# Editing a minibinder against a UTRA domain protein

The starting design is a 68-residue minibinder that lays a helix and a strand against its target, a UTRA domain-containing protein from Kitasatospora. All structures and outcomes here are computed predictions, untested by experiment.

Target sequence: MRTLLDPDRDWPYPTGDGAMGSSRADADLAARLRVPVGTRLRWRRDECLDPDSRPSHLVTTWWVGERARTWHQSSAEAQLHHLTAAEGDQLGLPHGVPAWLIQRTRYSSTGRPVETADMVLPTDRWRIRLR

Starting design: MRWRDFTREDRMILRMAREIMQAMAEAQREEERRNGGRSRERETLKLWLYRDKDGKLKLTWTVYIEPR

The predicted pose of the binder on its target:
Amino acid sequence: MRTLLDPDRDWPYPTGDGAMGSSRADADLAARLRVPVGTRLRWRRDECLDPDSRPSHLVTTWWVGERARTWHQSSAEAQLHHLTAAEGDQLGLPHGVPAWLIQRTRYSSTGRPVETADMVLPTDRWRIRLR
Amino acid sequence: MRWRDFTREDRMILRMAREIMQAMAEAQREEERRNGGRSRERETLKLWLYRDKDGKLKLTWTVYIEPR
Repeated sequence: MRTLLDPDRDWPYPTGDGAMGSSRADADLAARLRVPVGTRLRWRRDECLDPDSRPSHLVTTWWVGERARTWHQSSAEAQLHHLTAAEGDQLGLPHGVPAWLIQRTRYSSTGRPVETADMVLPTDRWRIRLR
Repeated sequence: MRWRDFTREDRMILRMAREIMQAMAEAQREEERRNGGRSRERETLKLWLYRDKDGKLKLTWTVYIEPR
């Protein structure tokens, strides 16, 4: 039983305790959102749960101002990552465990970035289930 | 394709690409089965690989939503 997560689809299962806040864009986020470095961003972190309510993966999303409800295009880039201590604590895994880092940016119909996200998915635990 | 040019990490990225493609194909077949065939909202996938300046293989894709 093996499926692959569709990272461009909203997570269809419940999320656990999350967090929200504001921060200033560093160089990476500024480039992804096409805003100046230091622009005030809002962010949300979701602890996505699998159907058995166990931690599955983490998603952190950044945007400027009000969050768009729709998008017309997304682009994503995946690379190998190693869990930080904070990520490991949230997922119930040791830090340094390999994970996929998917960086996803969503765009409006005019091609302007409306949000960008980091998705952290442990490589050993991942199964993607399509309903 | 030249398999001997790929590291273990490269092969993990390639496996992810195949799994993404399989999952999207499975999702499309399920939607067709459930709905008698056709969704009028189309998503277009464009999937490619590149190496960054440090030689690390990265998987990139783009999805479009065409509302009805």

The binder's second strand pairs with a target strand, with Leu59, Trp61, Val63 and Ile65 making backbone hydrogen bonds to target Ala78, Ala76, Ser74 and His72. Alongside, the helix rests Met12, Ile13 and Met16 on the surface around target Leu80 and Trp100. Each mutant is built on, and compared with, the best design so far, called the working design.

## Ile13 to Phe

Bottom line on Ile13 to Phe: much improved predicted binding. Both side chains reach from the helix to target Gln79 and Trp100, but the larger ring may cover them better. Nearby, binder Glu9 gains a hydrogen bond to target His82. This mutant becomes the working design.

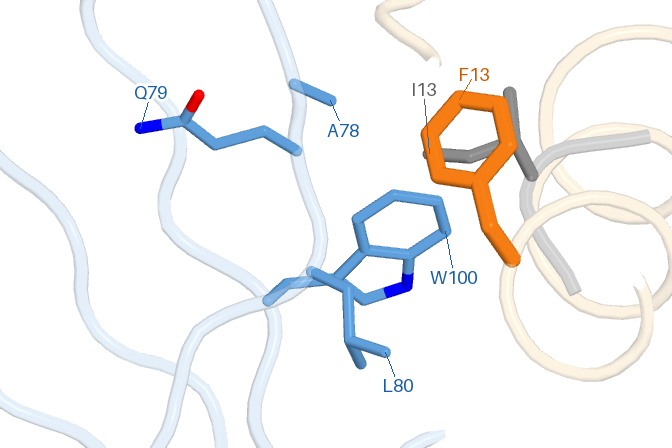
Ile13 to Phe, with the old side chain gray, the new one orange, and target Ala78, Gln79, Leu80 and Trp100 blue. Dashes in these pictures mark polar contacts in a single prediction; the description keeps to bonds found in a majority of the models.

## Thr60 to Lys

The Thr60 to Lys mutant is expected to bind on par with the working design. This strand position gives up a hydrogen bond to target Glu77, and lysine only grazes that residue despite its opposite charge. The bond seems dispensable, and the edit is not kept.

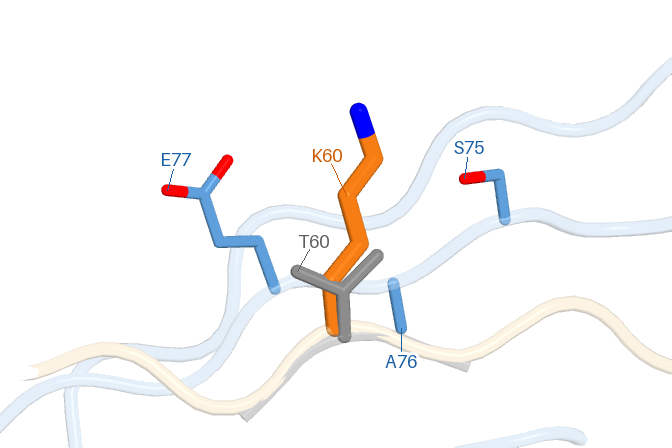
Thr60 to Lys beside target Ser75, Ala76 and Glu77.

## Phe13 to Ile, Ala23 to Ser and Met24 to Phe

Predicted binding after these three helix edits improves greatly. The pose shifts, and the restored Ile13 touches target Gln79, Leu80 and Trp100. Ser23 trades alanine's contacts with target Ile128 and Leu130 for contact with Arg129 and a hydrogen bond to the Leu130 backbone. Phe24 keeps methionine's contact with target Leu130, adds a backbone hydrogen bond to it, and reaches Arg131.

A closer hold on the target's C-terminal tail probably explains the gain, though no single edit can be credited. This mutant is the new working design.

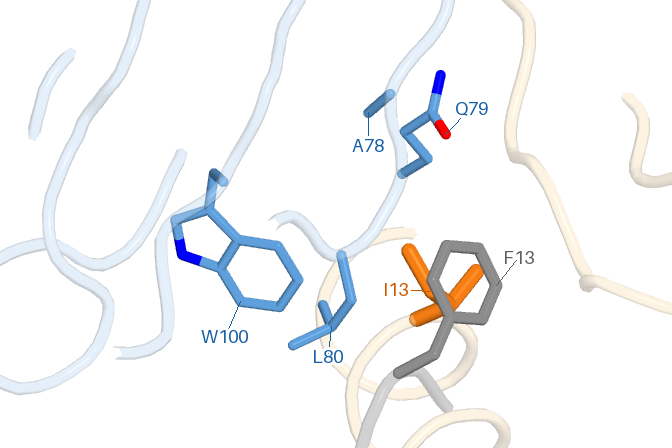
Phe13 to Ile against target Ala78, Gln79, Leu80 and Trp100.

## Glu43 to Tyr

If Glu43 to Tyr is introduced, the predicted verdict for binding is severe impairment. Glutamate, on the first strand, forms a salt bridge with target Arg131, whereas neutral tyrosine finds no lasting partner. Binder Phe24 also loses its backbone bond and its contact with that arginine, suggesting that the bridge positions the tail. Glu43 stays.

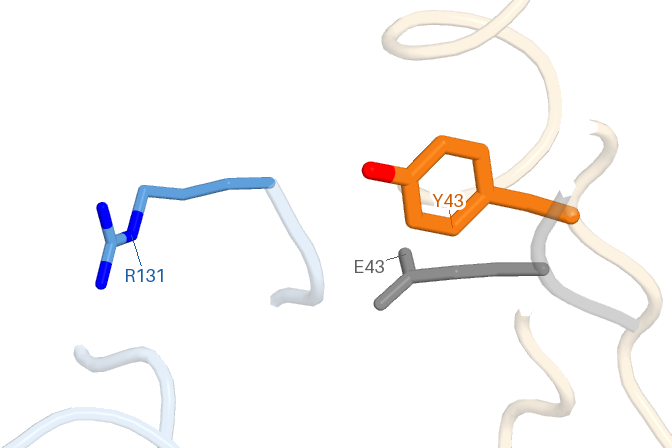
Glu43 to Tyr near target Arg131.

## Val63 to Glu

The bottom line on Val63 to Glu is far poorer modelled binding. This strand position still touches target Leu130 but loses its backbone bond to target Ser74. The new carboxylate lies near target Asp8, so repulsion plausibly disturbs the pairing. Valine is retained.

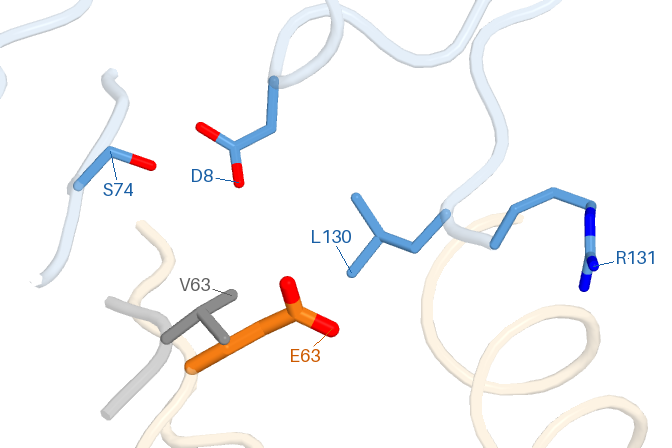
Val63 to Glu among target Asp8, Ser74, Leu130 and Arg131.

## Met16 to His, Glu19 to Arg and Glu43 to Ser

This mutant is predicted to bind far more weakly than the working design. Beforehand, Met16 nestles against target Ala78, Trp100 and Ile128, while Glu19 and Glu43 pair with target Arg127 and Arg131. The mutant cannot be placed reliably, so lost hydrophobic packing and charge pairing are only likely causes. None of the edits is kept.

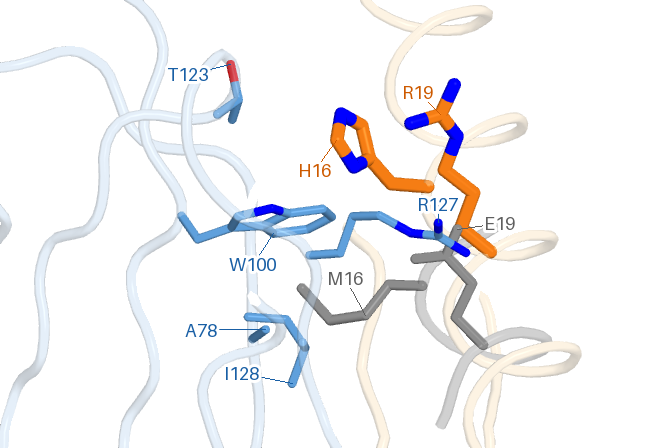
Met16 to His and Glu19 to Arg, with target Ala78, Trp100, Arg127 and Ile128.

## Met16 to Gly, Leu59 to Gln and Tyr64 to Thr

Computed binding after these edits deteriorates sharply. Glycine removes Met16's hydrophobic side chain and tends to destabilize helices. Glutamine puts a polar group where Leu59 pairs with the backbone of target Ala78, while Tyr64 has only a glancing contact with target Gln73 to lose. No dependable pose emerges to separate these effects, and the working design stands.

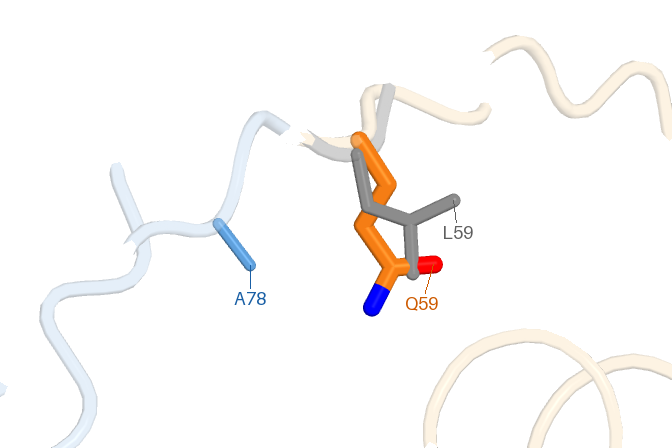
Leu59 to Gln near target Ala78, with the mutant laid onto the working design's pose.

## Tyr64 to Ala

With Tyr64 to Ala, the predicted verdict is essentially no change in binding. Tyrosine only brushes target Gln73, and alanine sits against the same residue, so the ring apparently contributes little. The edit is not adopted.

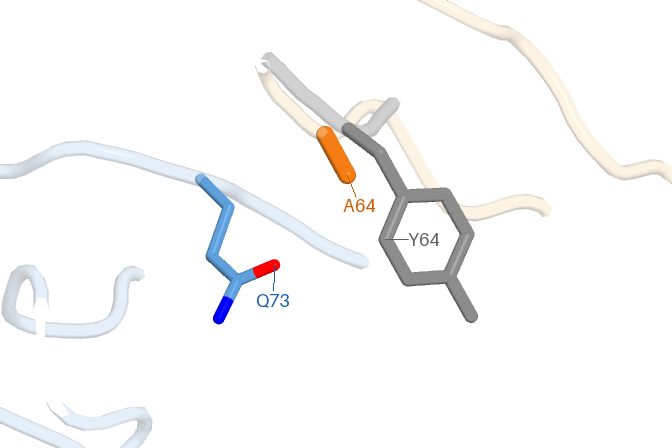
Tyr64 to Ala beside target Gln73.

## Trp61 to Leu

Bottom line on Trp61 to Leu: much poorer predicted binding. From the second strand, tryptophan spans target Pro7, Ala76, Ala78, Ile102 and Leu130. Leucine keeps only the backbone bond and packing with target Ala76, probably because it lacks a broad, flat ring. Trp61 stays.

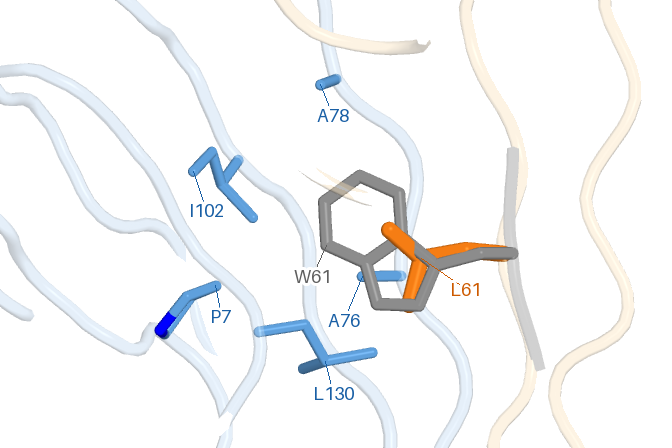
Trp61 to Leu among target Pro7, Ala76, Ala78, Ile102 and Leu130.

## Lys56 to Met, Lys58 to Ser and Ile65 to Arg

This second-strand mutant is expected to show far weaker binding than the working design. Met56 cannot make lysine's hydrogen bond to the target Leu80 backbone, Ser58 forfeits the salt bridge with target Glu77, and Arg65 hardly meets target His72, where isoleucine rests. Any of these losses could matter, and all three edits are dropped.

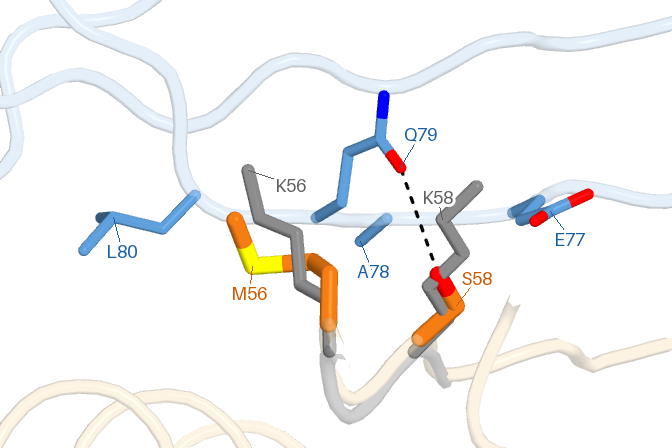
Lys58 to Ser and Lys56 to Met along target Glu77, Ala78, Gln79 and Leu80.

## Glu43 to Gln

Modelled binding after Glu43 to Gln deteriorates greatly. Glutamine has nearly glutamate's shape but no charge, and it loses both the salt bridge and the packing with target Arg131. As with tyrosine, binder Phe24 partly releases the tail, and here binder Val63 also loses its backbone bond. The negative charge appears to be what counts, and Glu43 remains.

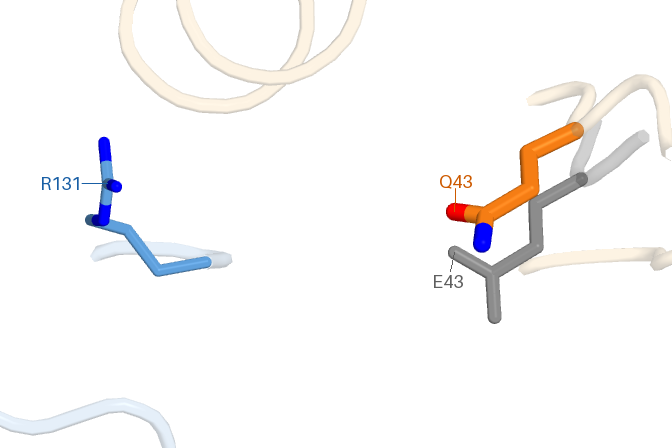
Glu43 to Gln near target Arg131.

## Met12 to Phe, Ile13 to Tyr and Phe24 to Asp

If these helix edits are introduced, binding is predicted to be heavily impaired. Met12 and Ile13 normally cover target Leu80 and Trp100, and Phe24 lies on target Leu130 and Arg131. Two new rings might crowd the first patch, and aspartate might suit the leucine poorly, but the mutant's placement is too uncertain to tell. The edits are set aside.

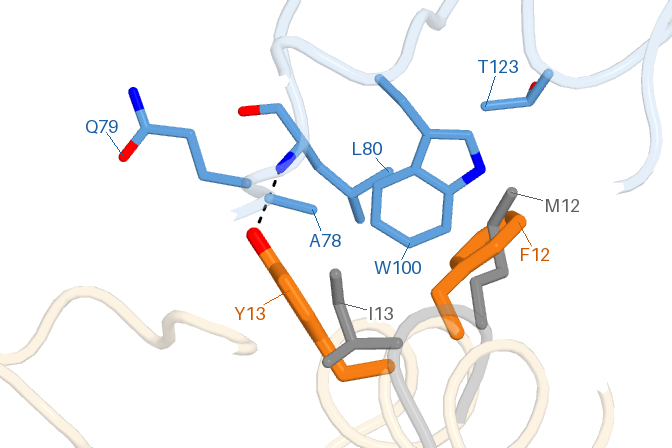
Ile13 to Tyr and Met12 to Phe, with target Gln79, Leu80, Trp100 and Thr123.

## Arg15 to Glu, Trp61 to Tyr and Thr62 to Leu

The bottom line here is that predicted binding is about the same. Glu15 removes a like-charge approach to target Arg2 without forming a steady contact, and Leu62 touches target Ser75 as threonine does. Tyr61 reaches less of the target than tryptophan but keeps Ala76 and, unlike Leu61, target Leu130. An aromatic ring may suffice, or the other edits may offset a loss. The working design is unchanged.

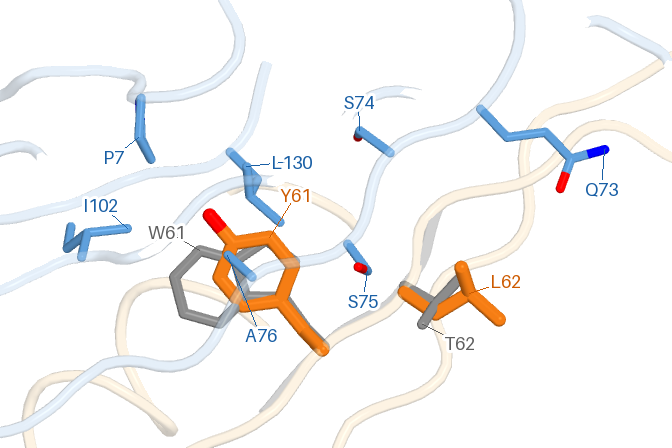
Trp61 to Tyr and Thr62 to Leu, with target Pro7, Ser75, Ala76, Ile102 and Leu130.

## Ile13 to Met, Ile20 to Lys and Leu45 to Val

This mutant is expected to bind much more weakly than the working design. Met13 still meets target Gln79 and Trp100, and Val45 loses only a faint contact with target Leu130. Lys20 abandons isoleucine's packing against target Ile128 and Leu130 for salt bridges with target Asp6 and Asp8, and binder Phe24 lets go of Leu130 too. The new bridges seemingly cannot repay the lost packing. No edit is carried forward.

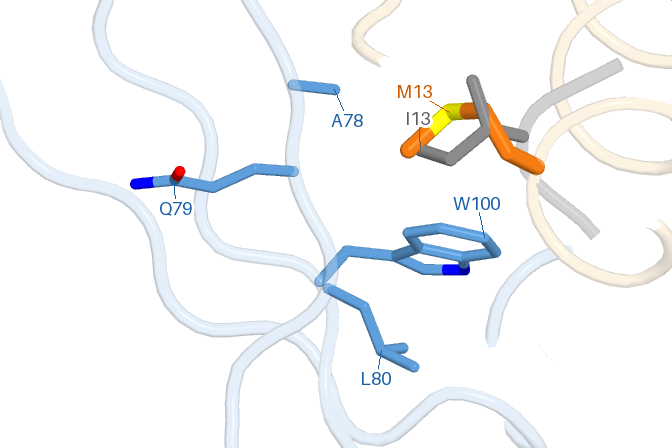
Ile13 to Met against target Ala78, Gln79, Leu80 and Trp100.

## Met12 to Ala, Thr62 to Pro and Val63 to Glu

Predicted binding after these edits falls steeply. Ala12 no longer reaches target Thr123, and Pro62 leaves target Ser75. The backbone bond to target Ser74 passes from binder position 63 to Tyr64, suggesting that the strand slips, and binder Ser23 and Phe24 lose their hydrogen bonds to the tail. Proline suits strands poorly, but Val63 to Glu is already damaging alone. The mutant is dropped.

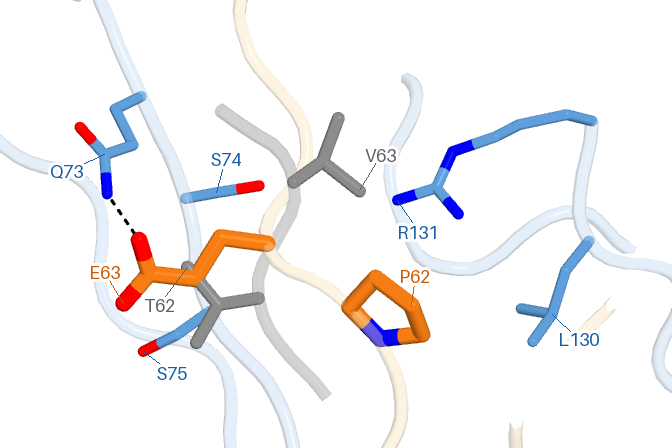
Val63 to Glu and Thr62 to Pro, with target Gln73, Ser74, Ser75, Leu130 and Arg131.

## Thr62 to Ile

If Thr62 to Ile is introduced, the computed verdict for binding is no real change. Both residues are beta-branched, which suits a strand, and both lie against target Ser75. The hydroxyl seems unnecessary, and the edit is not kept.

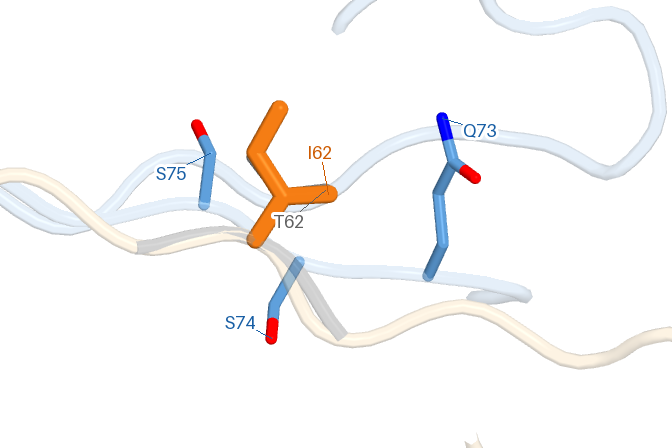
Thr62 to Ile beside target Gln73, Ser74 and Ser75.

## The final design and what the target wants

The best design overall differs from the start by Ala23 to Ser and Met24 to Phe, and is predicted to bind far better.

Final design: MRWRDFTREDRMILRMAREIMQSFAEAQREEERRNGGRSRERETLKLWLYRDKDGKLKLTWTVYIEPR

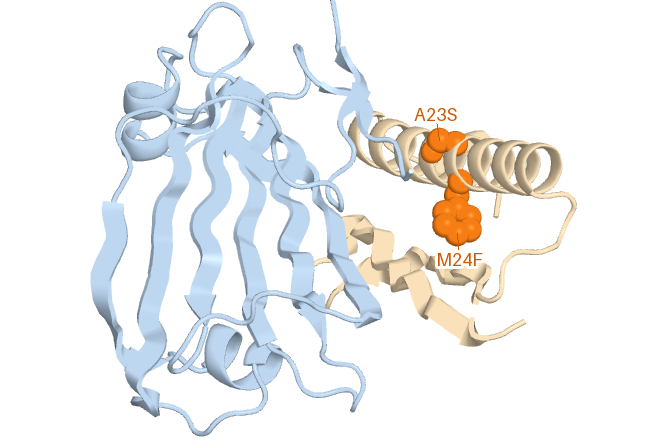
The final complex, with the target pale blue, the binder pale orange, and side chains that differ from the start as orange spheres.

The predictions favor a binder strand paired through positions 59, 61 and 63 with target Ala78, Ala76 and Ser74, carrying a large aromatic side chain at 61. On the helix, they favor hydrophobic residues at 12, 13, 16 and 20, covering target Leu80, Trp100, Ile128 and Leu130. The target's tail is best held by Ser23 and Phe24 together, with a negative charge at binder position 43 facing target Arg131. Binder Glu19, Lys56, Lys58 and Ile65 also look worth keeping, though, like most of the helix, they are tested only in combination.

Binder positions 60, 62 and 64 tolerate the single edits tried. The predictions disfavor a neutral residue at 43, leucine at 61 and an acid at 63. Less certainly, they also disfavor charges in place of the helix's hydrophobic contacts and proline in the pairing strand.